Single-residue changes in a nanobody designed against a lytic transglycosylase domain-containing protein

Target sequence, from an Alphaproteobacteria bacterium: MPAKTLLTCLLLAAQTYNVPPVLLAGIYKAEGGRVGQEVANSNGTYDLGPMQINTIWVPVVAKKWGVTSTKARKAVRDDACTNVSVAAWILRNHLSETESLARALSYYHSRTPSYGQQYQMRVIGILRSNGLLKTER

Starting nanobody (VHH) sequence: QVQLQESGGGLVQPGGSLRLSCAASGSTSSIFAMGWYRQVPGKERELVATILDDGRTIFADSARGRFTISRGNAKNTVYLQMNNLKPEDTAVYYCWSVLDSDVFVETWGQGTQVTVSS

Co-folded model of the target and the binder:
């Protein structure tokens, strides 16, 4: 169970960017990250914090905030609400681009279809196993 | 486990007011947040307002300053007071709640129509 502070951050972020809160929580469970975490990737990037934000987003976020990339990276890695807010913003961008929850979830992980689709199925599976999604009607 | 029942919708003239109510029943002790979303046909549901179990509130920009949200004494009922209503506020308003859990177990009401028309 996430700490109440993280739960609050998830809800605030989801509502700020108009993404389904349960979807953002599903991403959190699928990623399994924690505040302060850096996970190295084979391509020289890192995944940061609870939502495992890839460092390719750091320059974009730094420009958006008017700060250095070093400050943006530290904030995304070390501040729970900042990390989750960036994740929700990323998901909203993908939702706006694709107009599809399934494709937005895929893009959150990878634009490579096989990897993105596997991720999307994992998130959906987590939501279904917790009773949060029903069979399509 | 939680059931939500809305009331208070209806037809109102521009500039008017309505008060929506939502009563929660069932396993209500673990509700983390309650609130209201609205939906115009063909569009995504959008937040109107949320109230957390500690009393903090969240408002969409379109509602800020015109709407207030509050809870009843037992925390099982939430109220949305809507003032200075405009035609663009016309929508189905859904009560919504989430439980204090790992994945936000959501519950939605069946919706109540609000129509703002002269």
């Amino acid at each position: 169970m996430p700490a109440k502070t993280l739960l609050t951050c998830l809800l605030l972020a989801a509502q700020t960017y108009n993404v389904p809160p349960v979807l953002l929580a599903g991403i959190y469970k699928a990623e399994g990250g924690r505040v302060g975490q850096e996970v190295a990737n084979s391509n020289g990037t890192y995944d940061l914090g609870p939502m495992q934000i890839n460092t390719i987003w750091v320059p974009v976020v730094a420009k958006k905030w008017g700060v250095t990339s070093t400050k943006a990276r530290k904030a995304v890695r070390d501040d729970a609400c900042t990390n989750v807010s960036v994740a929700a913003w990323i998901l909203r961008n993908h939702l706006s681009e694709t107009e599809s929850l399934a494709r937005a979830l895929s893009y959150y992980h990878s634009r490579t279809p096989s990897y993105g689709q596997q991720y999307q199925m994992r998130v959906i599976g987590i939501l279904r196993s917790n009773g949060l999604l029903k069979t399509e009607r | 486990q939680v059931q939500l029942q809305e009331s208070g919708g209806g037809l109102v003239q521009p500039g008017g007011s309505l008060r929506l109510s939502c009563a929660a029943s069932g396993s209500t002790s673990s509700i983390f947040a309650m609130g209201w979303y609205r939906q115009v046909p063909g569009k995504e549901r959008e937040l109107v307002a949320t109230i957390l179990d500690d009393g903090r509130t969240i408002f969409a920009d379109s509602a800020r300053g015109r709407f207030t949200i509050s809870r009843g004494n037992a925390k099982n009922t939430v109220y949305l007071q809507m003032n200075n209503l405009k035609p663009e506020d016309t929508a189905v308003y859904y009560c919504w709640s989430v439980l204090d859990s790992d994945v936000f177990v959501e519950t939605w009401g069946q919706g109540t129509q609000v129509t703002v028309s002269s």

The site on this lytic transglycosylase domain-containing protein is largely helical, with hydrophobic L7, L11, L12, P21, V22 and A25 bordered by K4, Q15 and N130. The starting binder meets it through F32 in CDR1, framework L47, D53 and I58 in CDR2, and W96, V103 and F104 in CDR3. Numbering is sequential along each chain rather than by an antibody scheme. All structures and binding outcomes are computed, and none comes from an experiment.

Trial 1 makes F104G in CDR3, removing a ring that rests against target L7, L11, P21, V22 and A25. With F104G, the binder is predicted to bind less tightly than the starting design, which remains the running best. The variant cannot be placed reliably on the target, probably because glycine leaves a broad hydrophobic patch uncovered and loosens the loop.

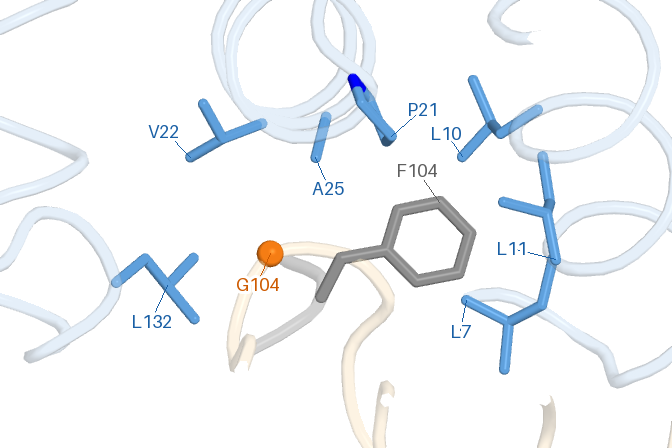
F104G, with the old side chain in gray, the new residue in orange and target residues including L7, L11, P21 and A25 in blue. Only one of the repeated predictions is pictured each time, with dashes for its possible hydrogen bonds; the text counts only contacts that most of the models share.

Trial 2 makes V103I in CDR3, where valine lies against target N130. Following V103I, predicted binding is essentially unaltered, and the change is not kept. Isoleucine reaches target A25, K29 and L132 instead, apparently exchanging one modest patch of contact for another.

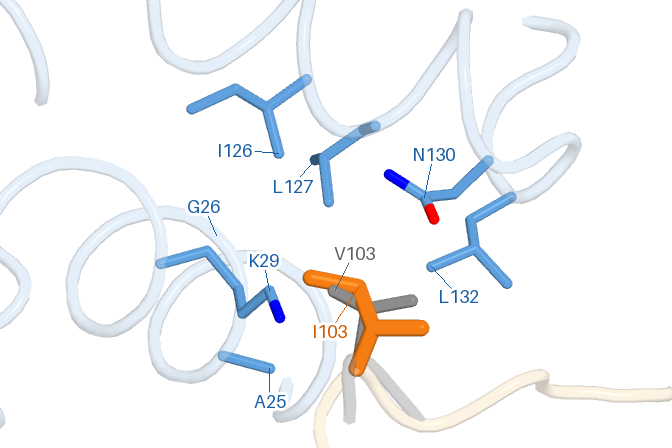
V103I among target A25, K29, N130 and L132.

Trial 3 makes I58L in CDR2, where isoleucine contacts target L12 and Q15. For I58L, the computed verdict is favorable, and the variant becomes the running best. Leucine keeps both partners and adds target L11, suggesting that branching farther from the backbone fits this helix face better.

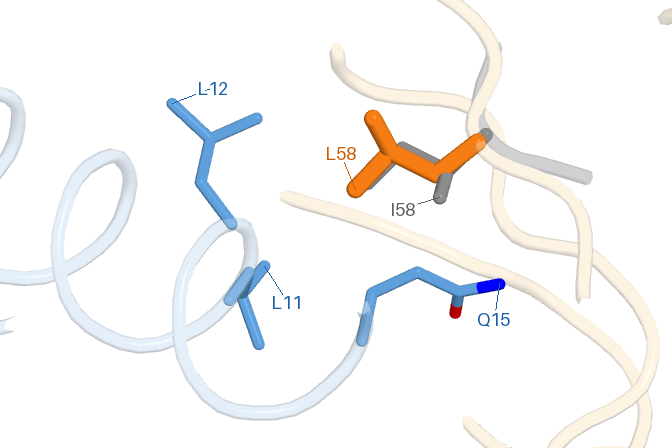
I58L beside target L11, L12 and Q15.

Trial 4 makes F104S, replacing a ring that now covers target L7, L10, L11, P21, V22, A25 and L132. Following F104S, the binder is expected to bind far less tightly, so F104 stays. No dependable binding mode emerges. Like glycine, the small, polar serine presumably cannot supply the nonpolar bulk this surface needs.

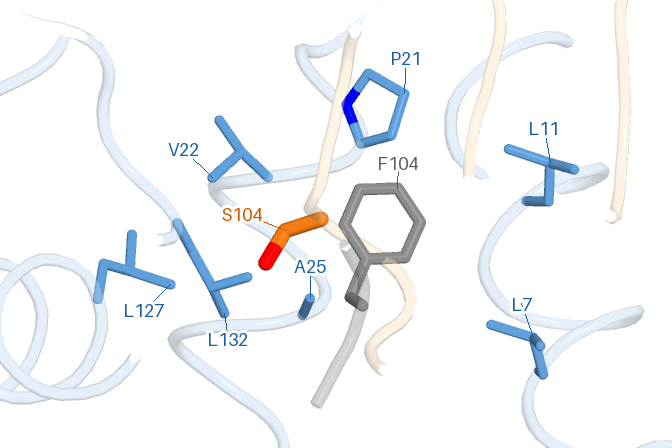
F104S with target L7, L11, P21, V22, A25 and L132.

Trial 5 makes V103E, at a valine that only grazes target K29, N130 and L132 in the running best. According to the prediction, this variant binds better, and V103E is carried forward with I58L. Glutamate forms a salt bridge with target K29, while binder L58 loses its contact with target L12. Since isoleucine also reaches K29 without benefit, the complementary charge is the likely advantage.

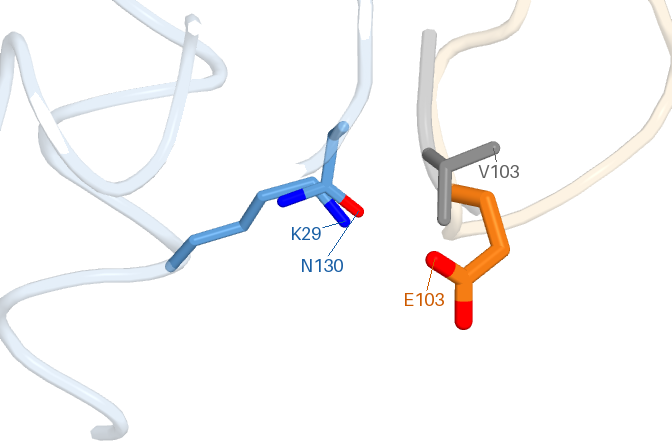
V103E near target K29 and N130.

Trial 6 makes L52F in CDR2, where leucine brushes target L11. The variant shows a predicted loss of affinity and is dropped. Phenylalanine settles against target T8 and L11, and binder E44, L47 and T50 gain polar contacts with target R92, N18 and Q15, respectively. However, binder L58 loses target L11 and binder F104 loses target L10, so the larger ring may disturb packing worth more than the additions.

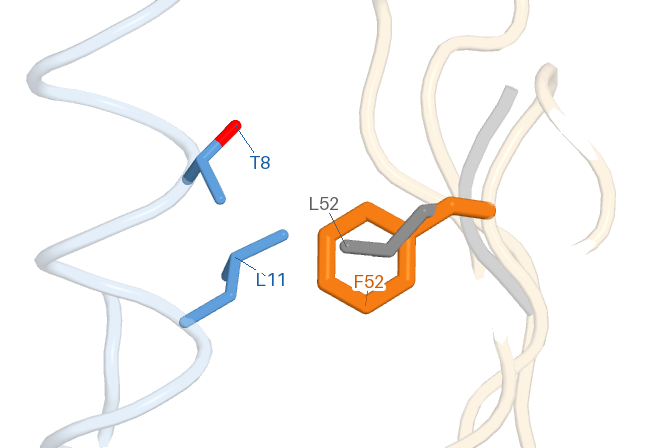
L52F beside target T8 and L11.

Trial 7 makes W96Q in CDR3, where tryptophan presses on target L11. With W96Q, the modelled binder holds the target far less tightly, and W96 is retained. The prediction finds no convincing placement for the variant. A flexible amide is probably a poor substitute for a broad aromatic surface against leucine.

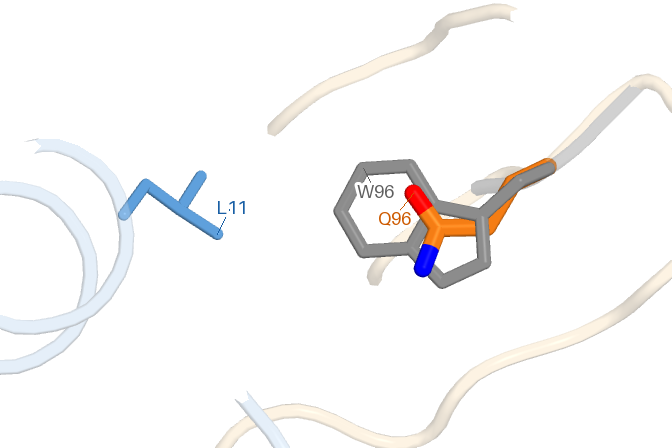
W96Q laid onto the earlier design's pose, with target L11.

Trial 8 makes L99V in CDR3, at a residue in only light contact with target L7. Following L99V, predicted binding is greatly reduced, and L99 stays. Valine keeps that light contact and binder L58 regains target L12, but binder E103 loses its salt bridge to target K29, and binder F104 loses target L10. Leucine may therefore support the loop shape that positions its neighbors.

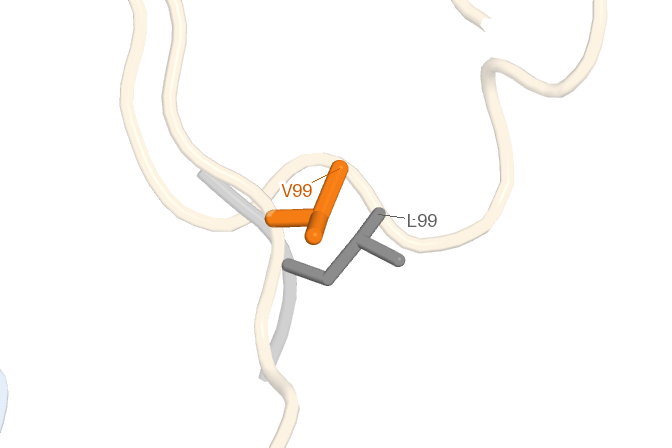
L99V, with no target residue close enough to be drawn.

Trial 9 makes D100S in CDR3, where aspartate sits against target K4. For D100S, the computed verdict is strongly unfavorable, and the change is discarded. Serine merely skims target L7, and renewed contact between binder L58 and target L12 does not compensate. A negative charge near the lysine plausibly helps even without a defined salt bridge.

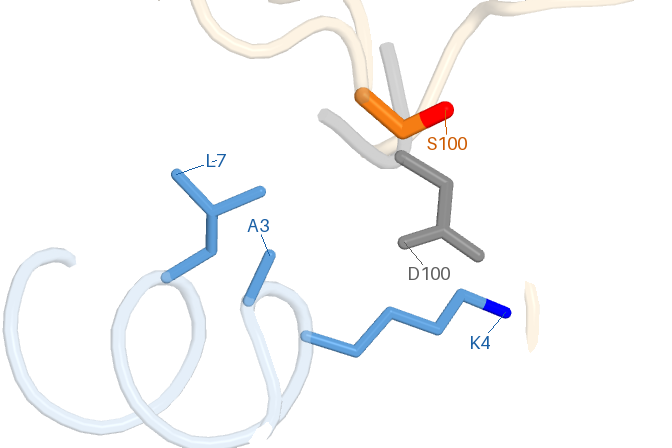
D100S near target A3, K4 and L7.

Trial 10 makes L58E, at the CDR2 leucine now touching target L11 and Q15. Following L58E, the binder is expected to bind much less tightly, so L58 remains. Its position on the target becomes uncertain. Burying a carboxylate against a leucine-rich helix is likely costly, whereas both isoleucine and leucine offer a nonpolar surface.

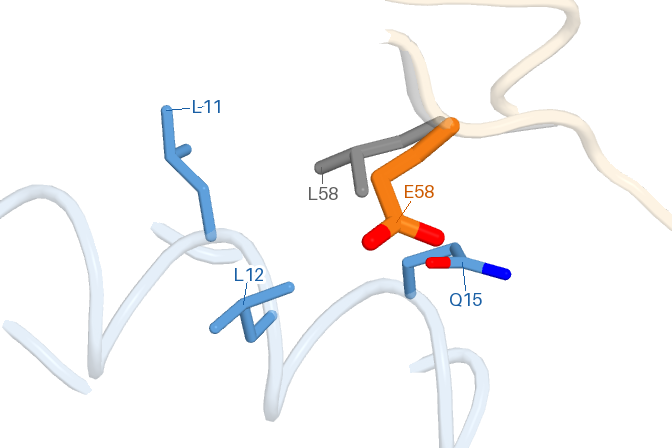
L58E laid onto the earlier design's pose, with target L11, L12 and Q15.

Trial 11 makes E106W in CDR3, where glutamate has only glancing contact with target V22 and L132. According to the prediction, this variant binds better than the running best, and E106W joins I58L and V103E. Tryptophan lies against target L11 and P21, and the binder shifts. Its framework E44 gains a salt bridge to target R92, its R45 a backbone hydrogen bond to target N18, and its L47 contact with target A14, while its F104 gives up target L10, P21 and V22. An aromatic ring probably suits this nonpolar patch better than a charge, though the new framework contacts may also contribute.

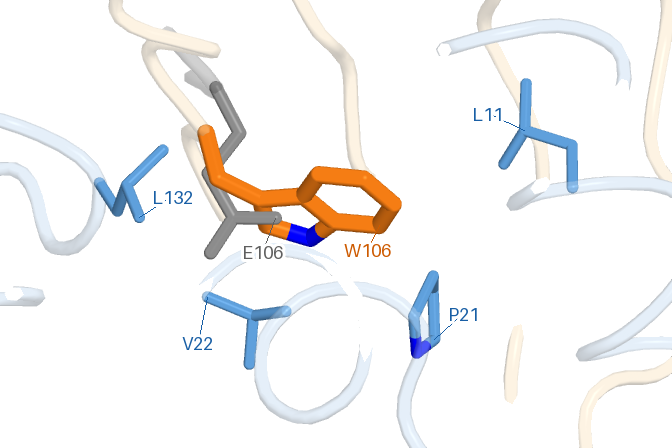
E106W among target L11, P21, V22 and L132.

Trial 12 makes F32L in CDR1, where phenylalanine spans target K4, L7, T8 and L11. The result is a predicted loss of affinity, and F32 is kept. Leucine holds target K4 and L7 but loses T8 and L11, suggesting that the ring is needed to cover successive helical turns fully.

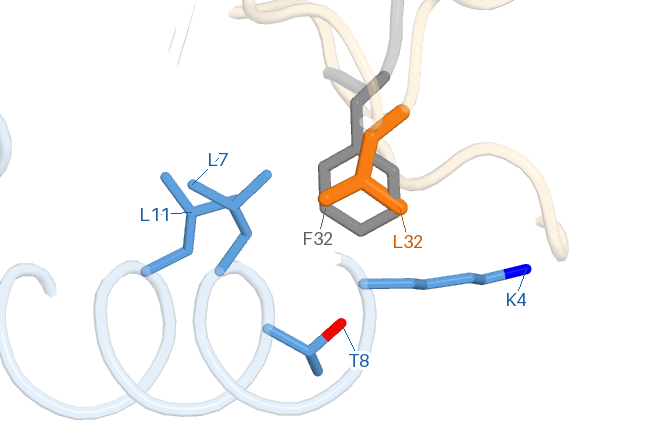
F32L alongside target K4, L7, T8 and L11.

Trial 13 makes V105I, at a CDR3 position with no consistent target contact. With V105I, the binder is predicted to bind about as tightly, leaving the running best unchanged. Isoleucine just reaches target N130, probably too marginally to matter.

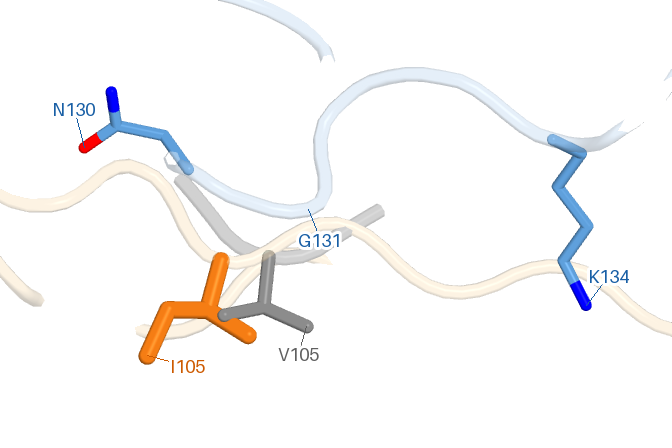
V105I near target N130, G131 and K134.

Trial 14 makes D53Q in CDR2, where aspartate, salt-bridged to target K4 in the starting design, now only brushes it. Following D53Q, predicted binding is about the same, and the change is not adopted. Glutamine makes the same faint contact, so the charge seems to contribute little in this pose.

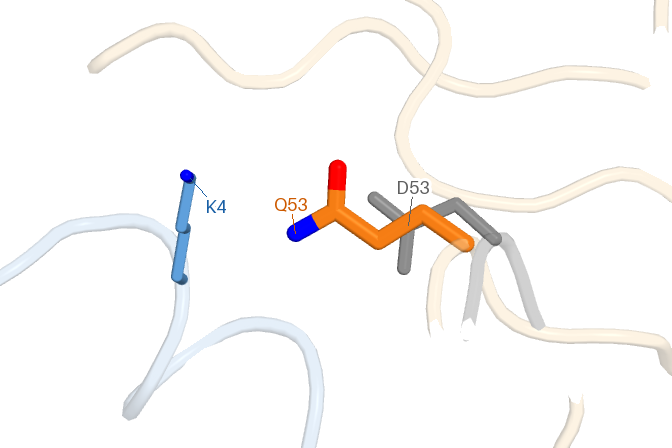
D53Q near target K4.

Trial 15 makes A33R in CDR1, where alanine lightly touches target L11. For A33R, the computed verdict is strongly unfavorable, and A33 stays. The variant has no well-defined bound arrangement. A long, charged side chain likely finds neither room nor a suitable partner beside target L11.

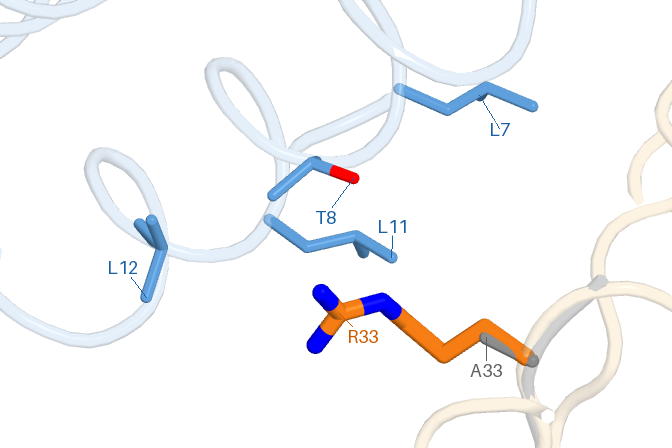
A33R laid onto the earlier design's pose, with target L7, T8, L11 and L12.

The best design overall is I58L/V103E/E106W, which has a confidently modelled interface and is predicted to bind far better than the starting nanobody.

Final sequence: QVQLQESGGGLVQPGGSLRLSCAASGSTSSIFAMGWYRQVPGKERELVATILDDGRTLFADSARGRFTISRGNAKNTVYLQMNNLKPEDTAVYYCWSVLDSDEFVWTWGQGTQVTVSS

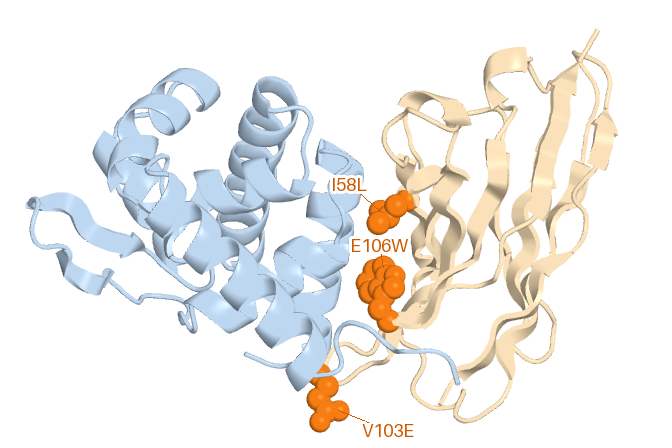
The whole final complex, with the target in pale blue, the binder in pale orange and the I58L/V103E/E106W side chains as orange spheres.

The predictions favor a binder that covers the target's hydrophobic surface around L7, L11, P21 and A25 with aromatic side chains at binder positions 32, 96, 104 and 106, and leucine at 58. Binder E44, R45 and L47 add polar framework contacts to target R92, N18 and Q15. Acidic residues are favored at binder positions 100 and 103, near target K4 and K29, although the final model's clear contacts with K29 come from binder F104 and a backbone hydrogen bond involving binder D102, rather than from E103. Binder positions 53 and 105 tolerate the mild changes tried. The predictions argue against shrinking the binder's aromatic residues, placing glutamate at 58 or arginine at 33, enlarging L52 to phenylalanine, or shortening L99 to valine, even though L99 itself scarcely meets the target.